Side-chain swaps in a minibinder against dihydrofolate reductase

The starting design was a 64-residue minibinder that rested its fourth strand and its C-terminal helix against a loop of dihydrofolate reductase and the neighbouring helices.

Starting binder: PHFVFSHSDPEVTFRAFLEVIEENGRPKWVWLINMATGEVYVLESDRELTPDEVVEIVKFGLML

Target: MSIPKIALVVARARNGVIGRDGDLPWRLRSDLQRFKAITVGKPCIMGRKTWESLPLKPLPGRLNIVLTKDGSYESEGMSKGALVCSNLGEALSIARETAEEDGVDEVCIIGGTALFEMALPRAQRLYITEVDAEPEGDARFPAFDESAFVETASEPHPAGEKDDHAFTFRTLDRR

Backbone model:
Amino acid sequence: MSIPKIALVVARARNGVIGRDGDLPWRLRSDLQRFKAITVGKPCIMGRKTWESLPLKPLPGRLNIVLTKDGSYESEGMSKGALVCSNLGEALSIARETAEEDGVDEVCIIGGTALFEMALPRAQRLYITEVDAEPEGDARFPAFDESAFVETASEPHPAGEKDDHAFTFRTLDRR
Amino acid sequence: PHFVFSHSDPEVTFRAFLEVIEENGRPKWVWLINMATGEVYVLESDRELTPDEVVEIVKFGLML
């Protein structure tokens, strides 16, 4: 029985793009299904922009933790089903405690760019959807030392009926 | 005002409450209750939404 792992969950294009104008630059039904399958039942930590982008709040069946330095956001976030934290350490402590109580072995970090950048040095697993596209965008997944991780799963997929692009589901574990 | 709708996969029923919180009377928040579980959700919009639009946004959100 180990401490719950810190996992990042992201879909990125070949050029690193993960977002445009607060939204995804693609529609990939298969990736939405994978995202849900990975994250349901687990605590999810996200930045305020990612939270505000959710079409339905909170993400069902998951503890939603919103990280923001804006202390006045706590009341608004709580009224919509979020637990609001001001720093990553606090968010991770709460997420891991909840995961342990629930018998869950991961806590998920789901974006955006600033949160991924802060969390990458501590990440033990990356769930990356590699999208076969090079869209324009204003948010990118941070550069990281890929040699610090080993690929433990790789599942290439052609574009399904409701997918804009082909993609590969990858799992990377920190060495 | 409110309305009720069902989502076929999985079979669930929602009651949606349109709340007016804007000066011009357009709804900004839609409160949704899963009628089987009592779970409450919020859908936000910067414009007026029809019931059909609410249903489509909820379907999309439930895929996440």

On the strand, binder Y41 lay against target L56, K57, P58 and P60, binder V42 paired its backbone with target K57, and binder E44 formed salt bridges with target K57 and K80. The binder's I57, F60, L62, M63 and L64 covered a largely nonpolar patch that included target L32, F35, P55, L56 and L59.

All structures and binding changes described here were computed, and none was checked by experiment. Each candidate was made from the best design at that point, called the parent.

1. V42D replaced a binder valine that hydrogen-bonded to the backbone of target K57 and leaned on target K80. Relative to the parent, the swap made a far poorer predicted binder. No reliable placement emerged, so there were no new contacts to read. Aspartate favors strands much less than valine does and may have unsettled the backbone pairing, despite the lysines nearby.

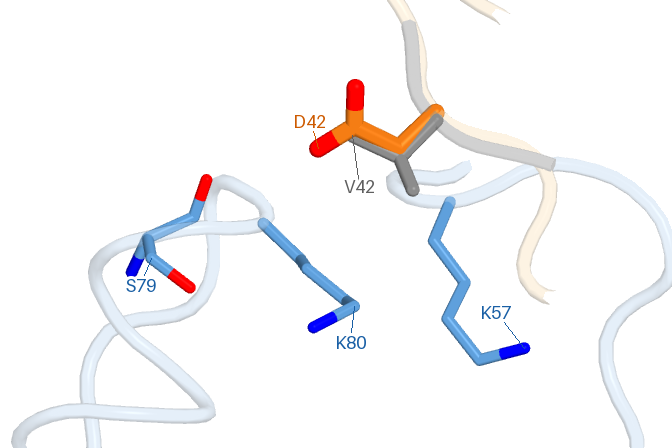
V42D beside target K57, S79 and K80, with the old side chain gray, the new one orange and target residues blue. Only one of the repeated predictions is pictured each time, with dashes for its possible hydrogen bonds; the text follows the consensus of the predictions, so the two can differ.

2. L62F changed a binder helix residue that touched target L56 and made a backbone hydrogen bond to target K36. The predicted binding verdict was steady, and the parent stayed. The ring kept both contacts and reached target P60, while binder M63 lost target L32 and binder L64 lost target F35. The gain and the losses may have cancelled.

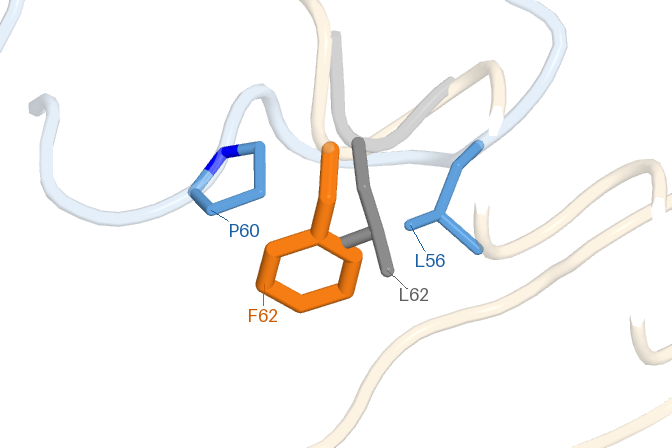
L62F with target L56 and P60.

3. S8D put an acid on the binder's first strand, where serine had no lasting contact with the target. The variant showed essentially unchanged binding in the prediction and was not kept. Aspartate found no partner either, probably because it lay too far from the interface.

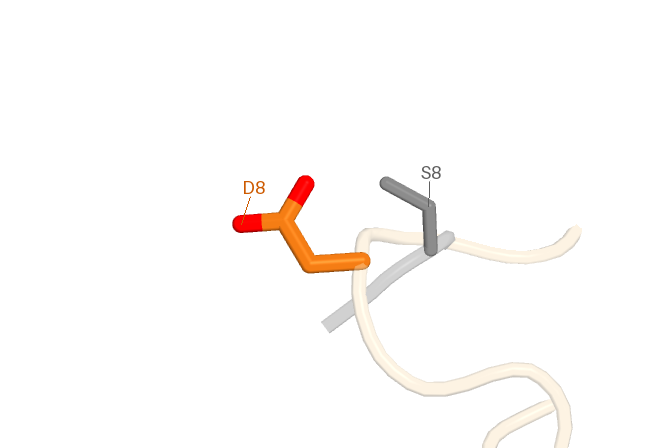
S8D, with no target residue near enough to draw.

4. V40R lengthened a residue on the binder's fourth strand that only grazed target P58. The swap made a better predicted binder than the parent and was carried forward. Arginine brushed target K57 and P58 without forming a firm interaction, so the contacts did not explain the gain.

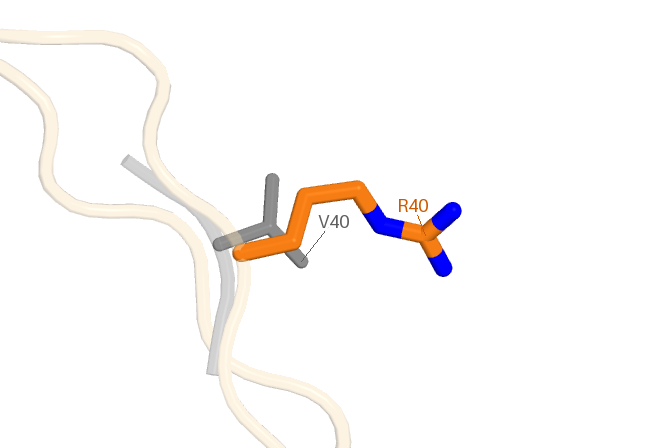
V40R, with no target residue in drawing range.

5. W31Y exchanged aromatics on the binder's third strand, at a site with no stable target contact. The computed verdict on binding was steady, leaving the V40R design as the parent. Tyrosine also stayed clear of the target, which suggested that either ring could serve here.

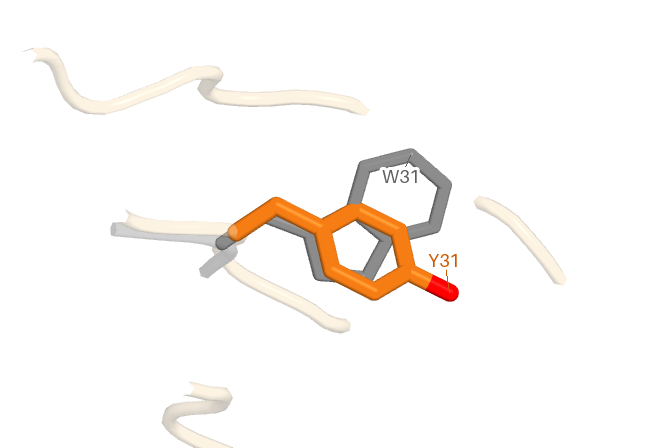
W31Y, with no target residue close enough to show.

6. V58M+L62Y changed two binder helix residues that both rested on target L56, with L62 also bonding through its backbone to target K36. The variant showed much poorer predicted binding. Those contacts survived and tyrosine added target P60, while binder M63 and L64 lost target L32 and F35, respectively. L62F had produced the same pattern harmlessly, so the longer methionine or the tyrosine hydroxyl may have fitted badly, but the two could not be separated.

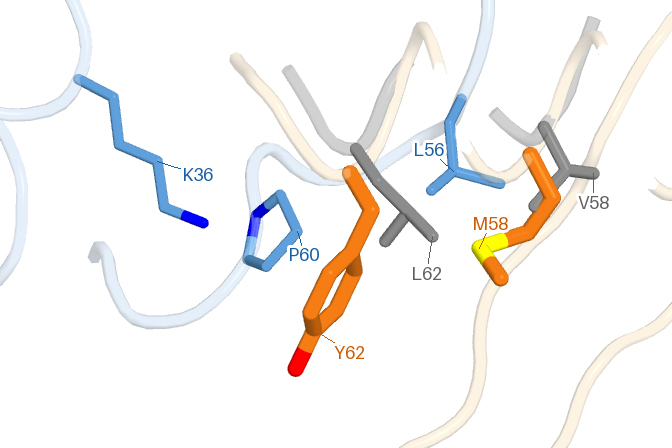
V58M+L62Y with target K36, L56 and P60.

7. V58E placed a charge where the binder's valine sat against target L56. Relative to the parent, this made a far poorer binder in the model, and no trustworthy bound arrangement was found. A likely reason was the cost of stripping water from a carboxylate to press it against leucine.

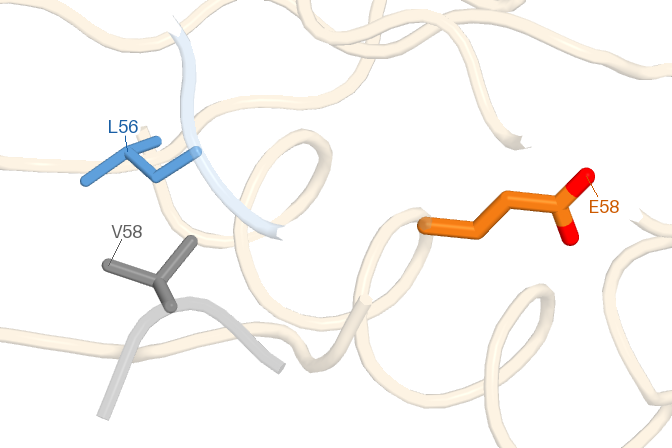
V58E laid onto the earlier design's pose, with target L56.

8. V42E+L64Q altered both parts of the interface. Binder V42 had met target K57 and K80, while binder L64 nestled among target L32, F35, P55 and L59 and bonded through its backbone to target R62. The predicted verdict was sharply worsened binding. Glutamate kept valine's contacts, but glutamine lost target L59, and binder E44 lost its bridge to target K57 and its packing on K80. Either a polar amide in the nonpolar patch or a second acid beside E44 could have been responsible.

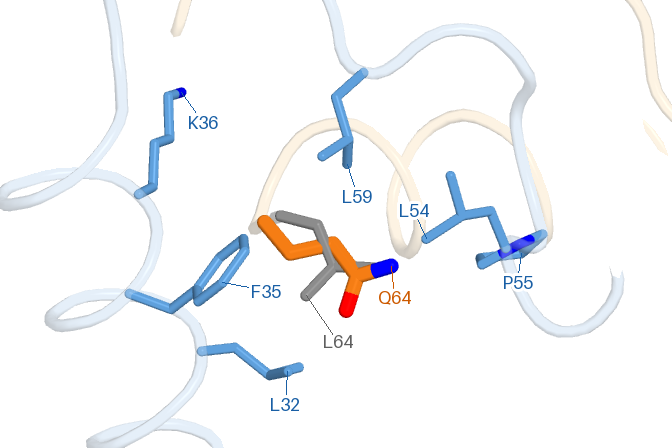
L64Q with target L32, F35, K36, L54, P55 and L59.

9. E39D shortened an acid on the binder's fourth strand that had no persistent target contact. The variant showed far better predicted binding and became the parent, now carrying E39D+V40R. Aspartate did not engage the target either. Binder E23 came near the like-charged target E76, and binder M63 and L64 lost target L32 and F35, respectively. None of this accounted for so large a gain.

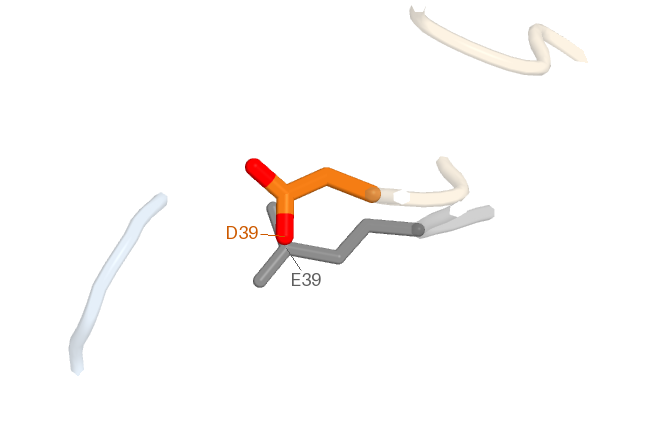
E39D, with no target residue near enough to draw.

10. I33L+E44N changed a binder isoleucine that skimmed target L56 and the glutamate that bridged target K57 and K80. The pair made a much poorer predicted binder than the parent. Leucine had no regular target contact, and asparagine only grazed K57. Binder V58 also left target L56, although binder W29, M63 and L64 gained packing. Losing both salt bridges was a plausible cause, but I33L could have contributed.

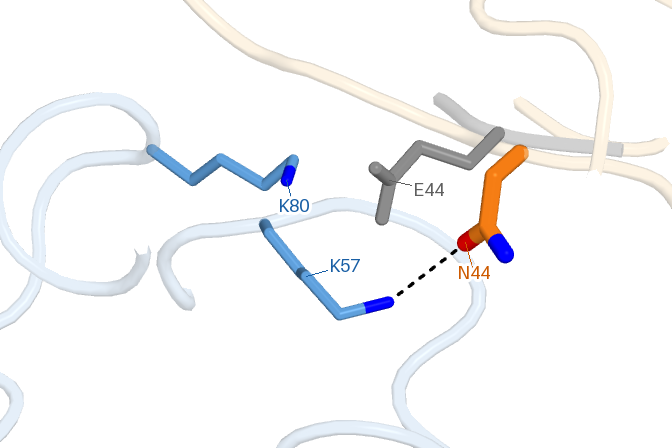
E44N with target K57 and K80.

11. G61V added a side chain to a binder helix glycine that lightly touched target P55, L56 and P60. The modelled verdict was greatly worsened binding. Valine pressed on target L56 and P60, and binder F60 moved from target P55 to R29. Binder L62 reached target P60, but binder I57 and V58 lost target P55 and L56, respectively. The added bulk probably kept the helix from seating closely on the loop.

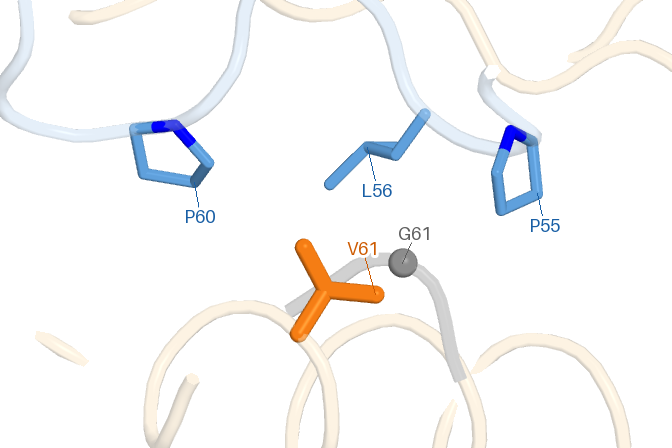
G61V with target P55, L56 and P60.

12. M63R+L64K put positive charges at the binder's end, where M63 had touched target R29 and L64 had met target L32, P55, L59 and R62. The variant showed far poorer computed binding. The binder shifted position, and lysine held no lasting target contact. Arginine made a backbone hydrogen bond to target K36 but sat near the positive target R29. Repulsion and lost nonpolar packing may both have mattered.

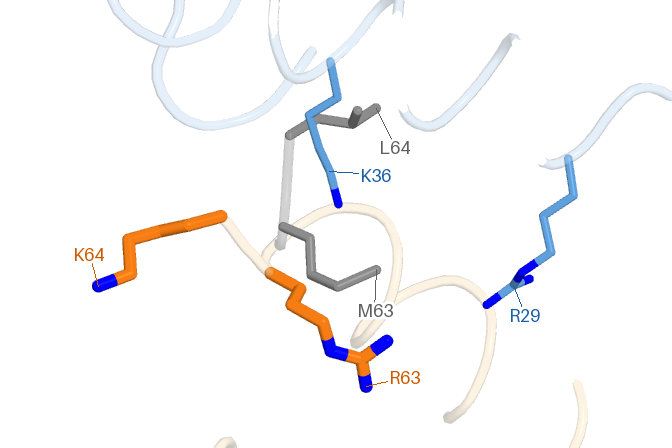
M63R+L64K with target R29 and K36, the old binder laid onto the new pose.

13. E44S removed the binder acid that paired with target K57 and K80 and lay near target E76. Relative to the parent, it made a far poorer predicted binder. Serine scarcely reached K57, both salt bridges vanished, and binder L64 traded target L59 for F35. This single swap suggested that reaching the lysines was worth more than relieving repulsion from E76.

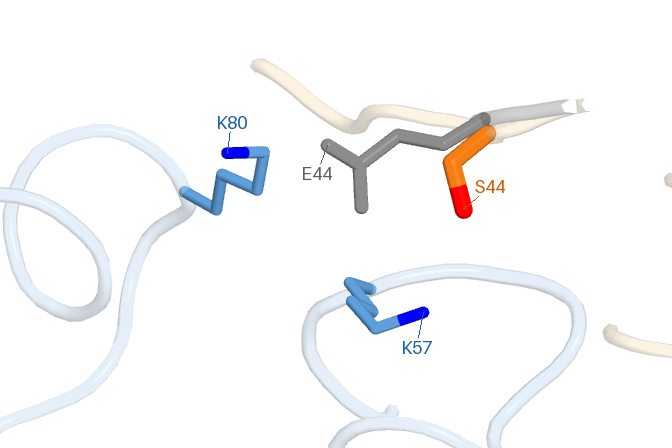
E44S with target K57 and K80.

14. V42T introduced a hydroxyl at the binder position that paired with target K57 and leaned on target K80. The predicted binding verdict was steady, and the parent was retained. Threonine kept both contacts, although binder E44 lost its bridge to K57. Being uncharged and beta-branched like valine, threonine probably supported the strand in a way that the acids had not.

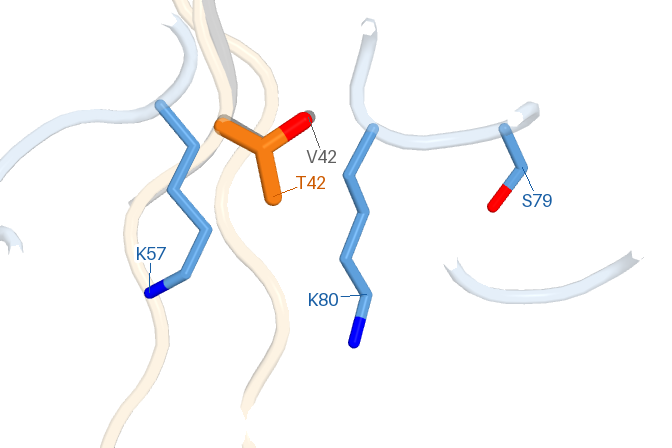
V42T with target K57, S79 and K80.

15. F60R replaced a ring on the binder helix that lay on target L32 and P55. The variant showed about the same predicted binding and was not adopted. Arginine gave up both contacts and approached the like-charged target R27. The contacts did not explain this tolerance, though the ring's packing may have been worth less than it appeared.

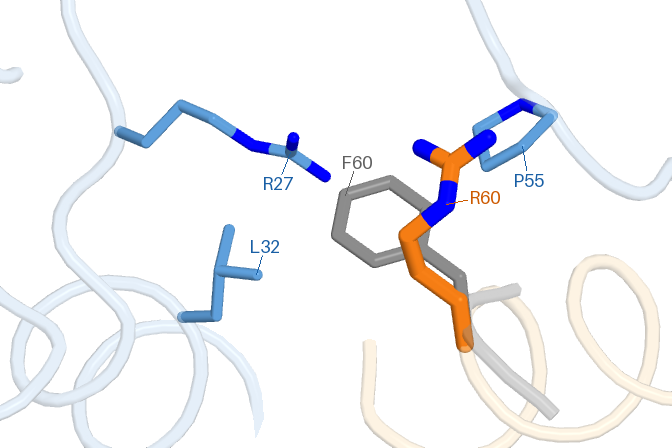
F60R with target R27, L32 and P55.

16. L62A trimmed the binder leucine that covered target L56 and bonded through its backbone to target K36. The swap made a much poorer binder than the parent in the prediction. The hydrogen bond remained, but the L56 contact went, as did the bridge from binder E44 to target K57. Since phenylalanine had been tolerated, the position probably needed a large nonpolar side chain.

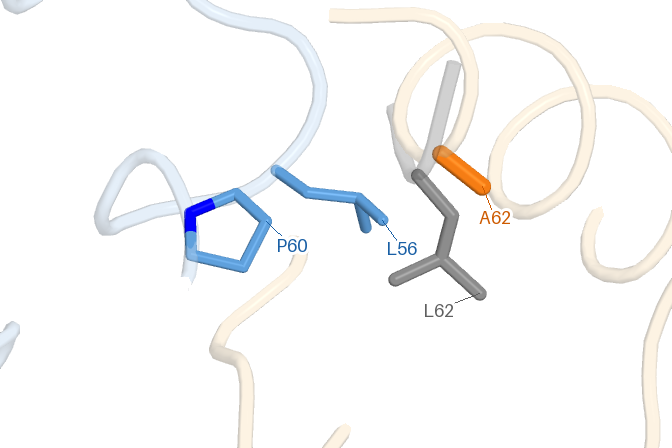
L62A with target L56 and P60.

17. E23Q+E44D neutralized a binder acid near target E76 and shortened the one bridging target K57 and K80. The computed verdict was severely worsened binding. Glutamine made no stable contact, aspartate kept both bridges, and binder M63 and L64 regained target L32 and F35, respectively. These contacts left the drop unexplained. The shorter acid may have strained the geometry, but neither swap was tested alone.

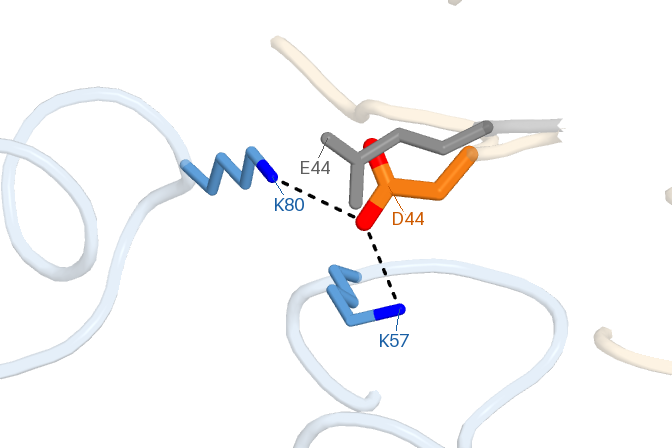
E44D with target K57 and K80.

18. I21V+L32I changed residues on the binder's second and third strands, neither in regular contact with the target. The variant showed better predicted binding and became the parent. Both new residues stayed off the target, but binder R40 gained a hydrogen bond to the backbone of target S79. Repacking within the binder may have positioned the arginine, though neither swap could be credited separately.

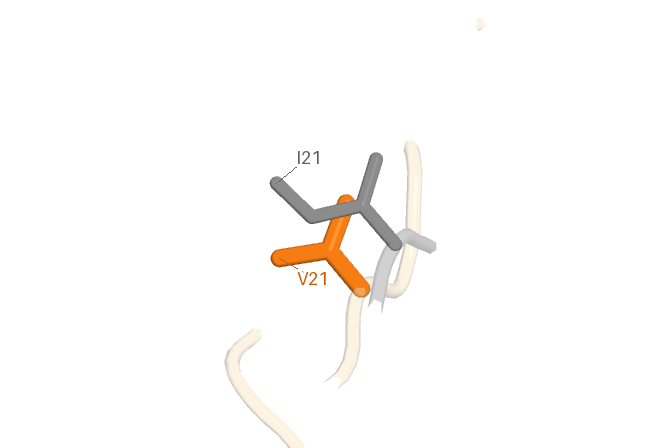
I21V, with no target residue in drawing range.

The best design overall carried I21V+L32I+E39D+V40R. It had a confidently modelled interface and was predicted to bind far better than the starting design.

Final binder: PHFVFSHSDPEVTFRAFLEVVEENGRPKWVWIINMATGDRYVLESDRELTPDEVVEIVKFGLML

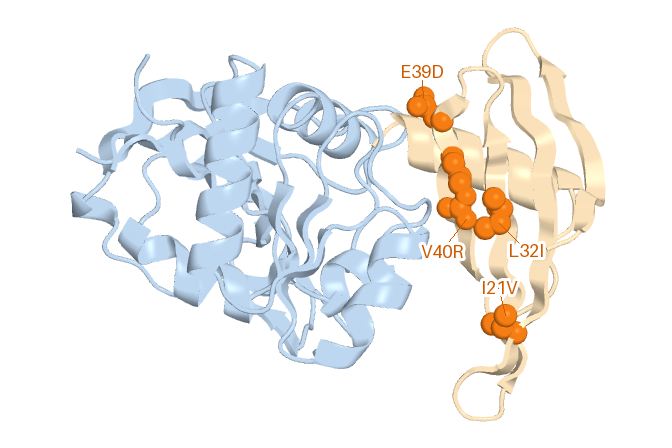
The final complex, with the target pale blue, the binder pale orange and side chains that differ from the start as orange spheres.

Against this target, the predictions favored a binder strand paired with the backbone of target K57. Binder position 42 suited an uncharged, beta-branched residue, valine or threonine, and both candidates with an acid there fared badly. Position 44 did best as glutamate reaching target K57 and K80, although only its serine replacement was tested alone. Binder Y41 lay across the target loop but was never varied.

On the binder helix and tail, the predictions favored close nonpolar packing around target P55, L56 and L59: valine at 58, glycine at 61, leucine or phenylalanine at 62 and, on the evidence of paired swaps only, leucine at 64. They disfavored an acid at 58, bulk at 61, a small residue at 62 and positive charges at 63 and 64 together, while position 60 tolerated arginine. All the predicted gains came from leaving the main contact residues in place and changing those beside or behind them: aspartate at 39, arginine at 40, and valine at 21 together with isoleucine at 32.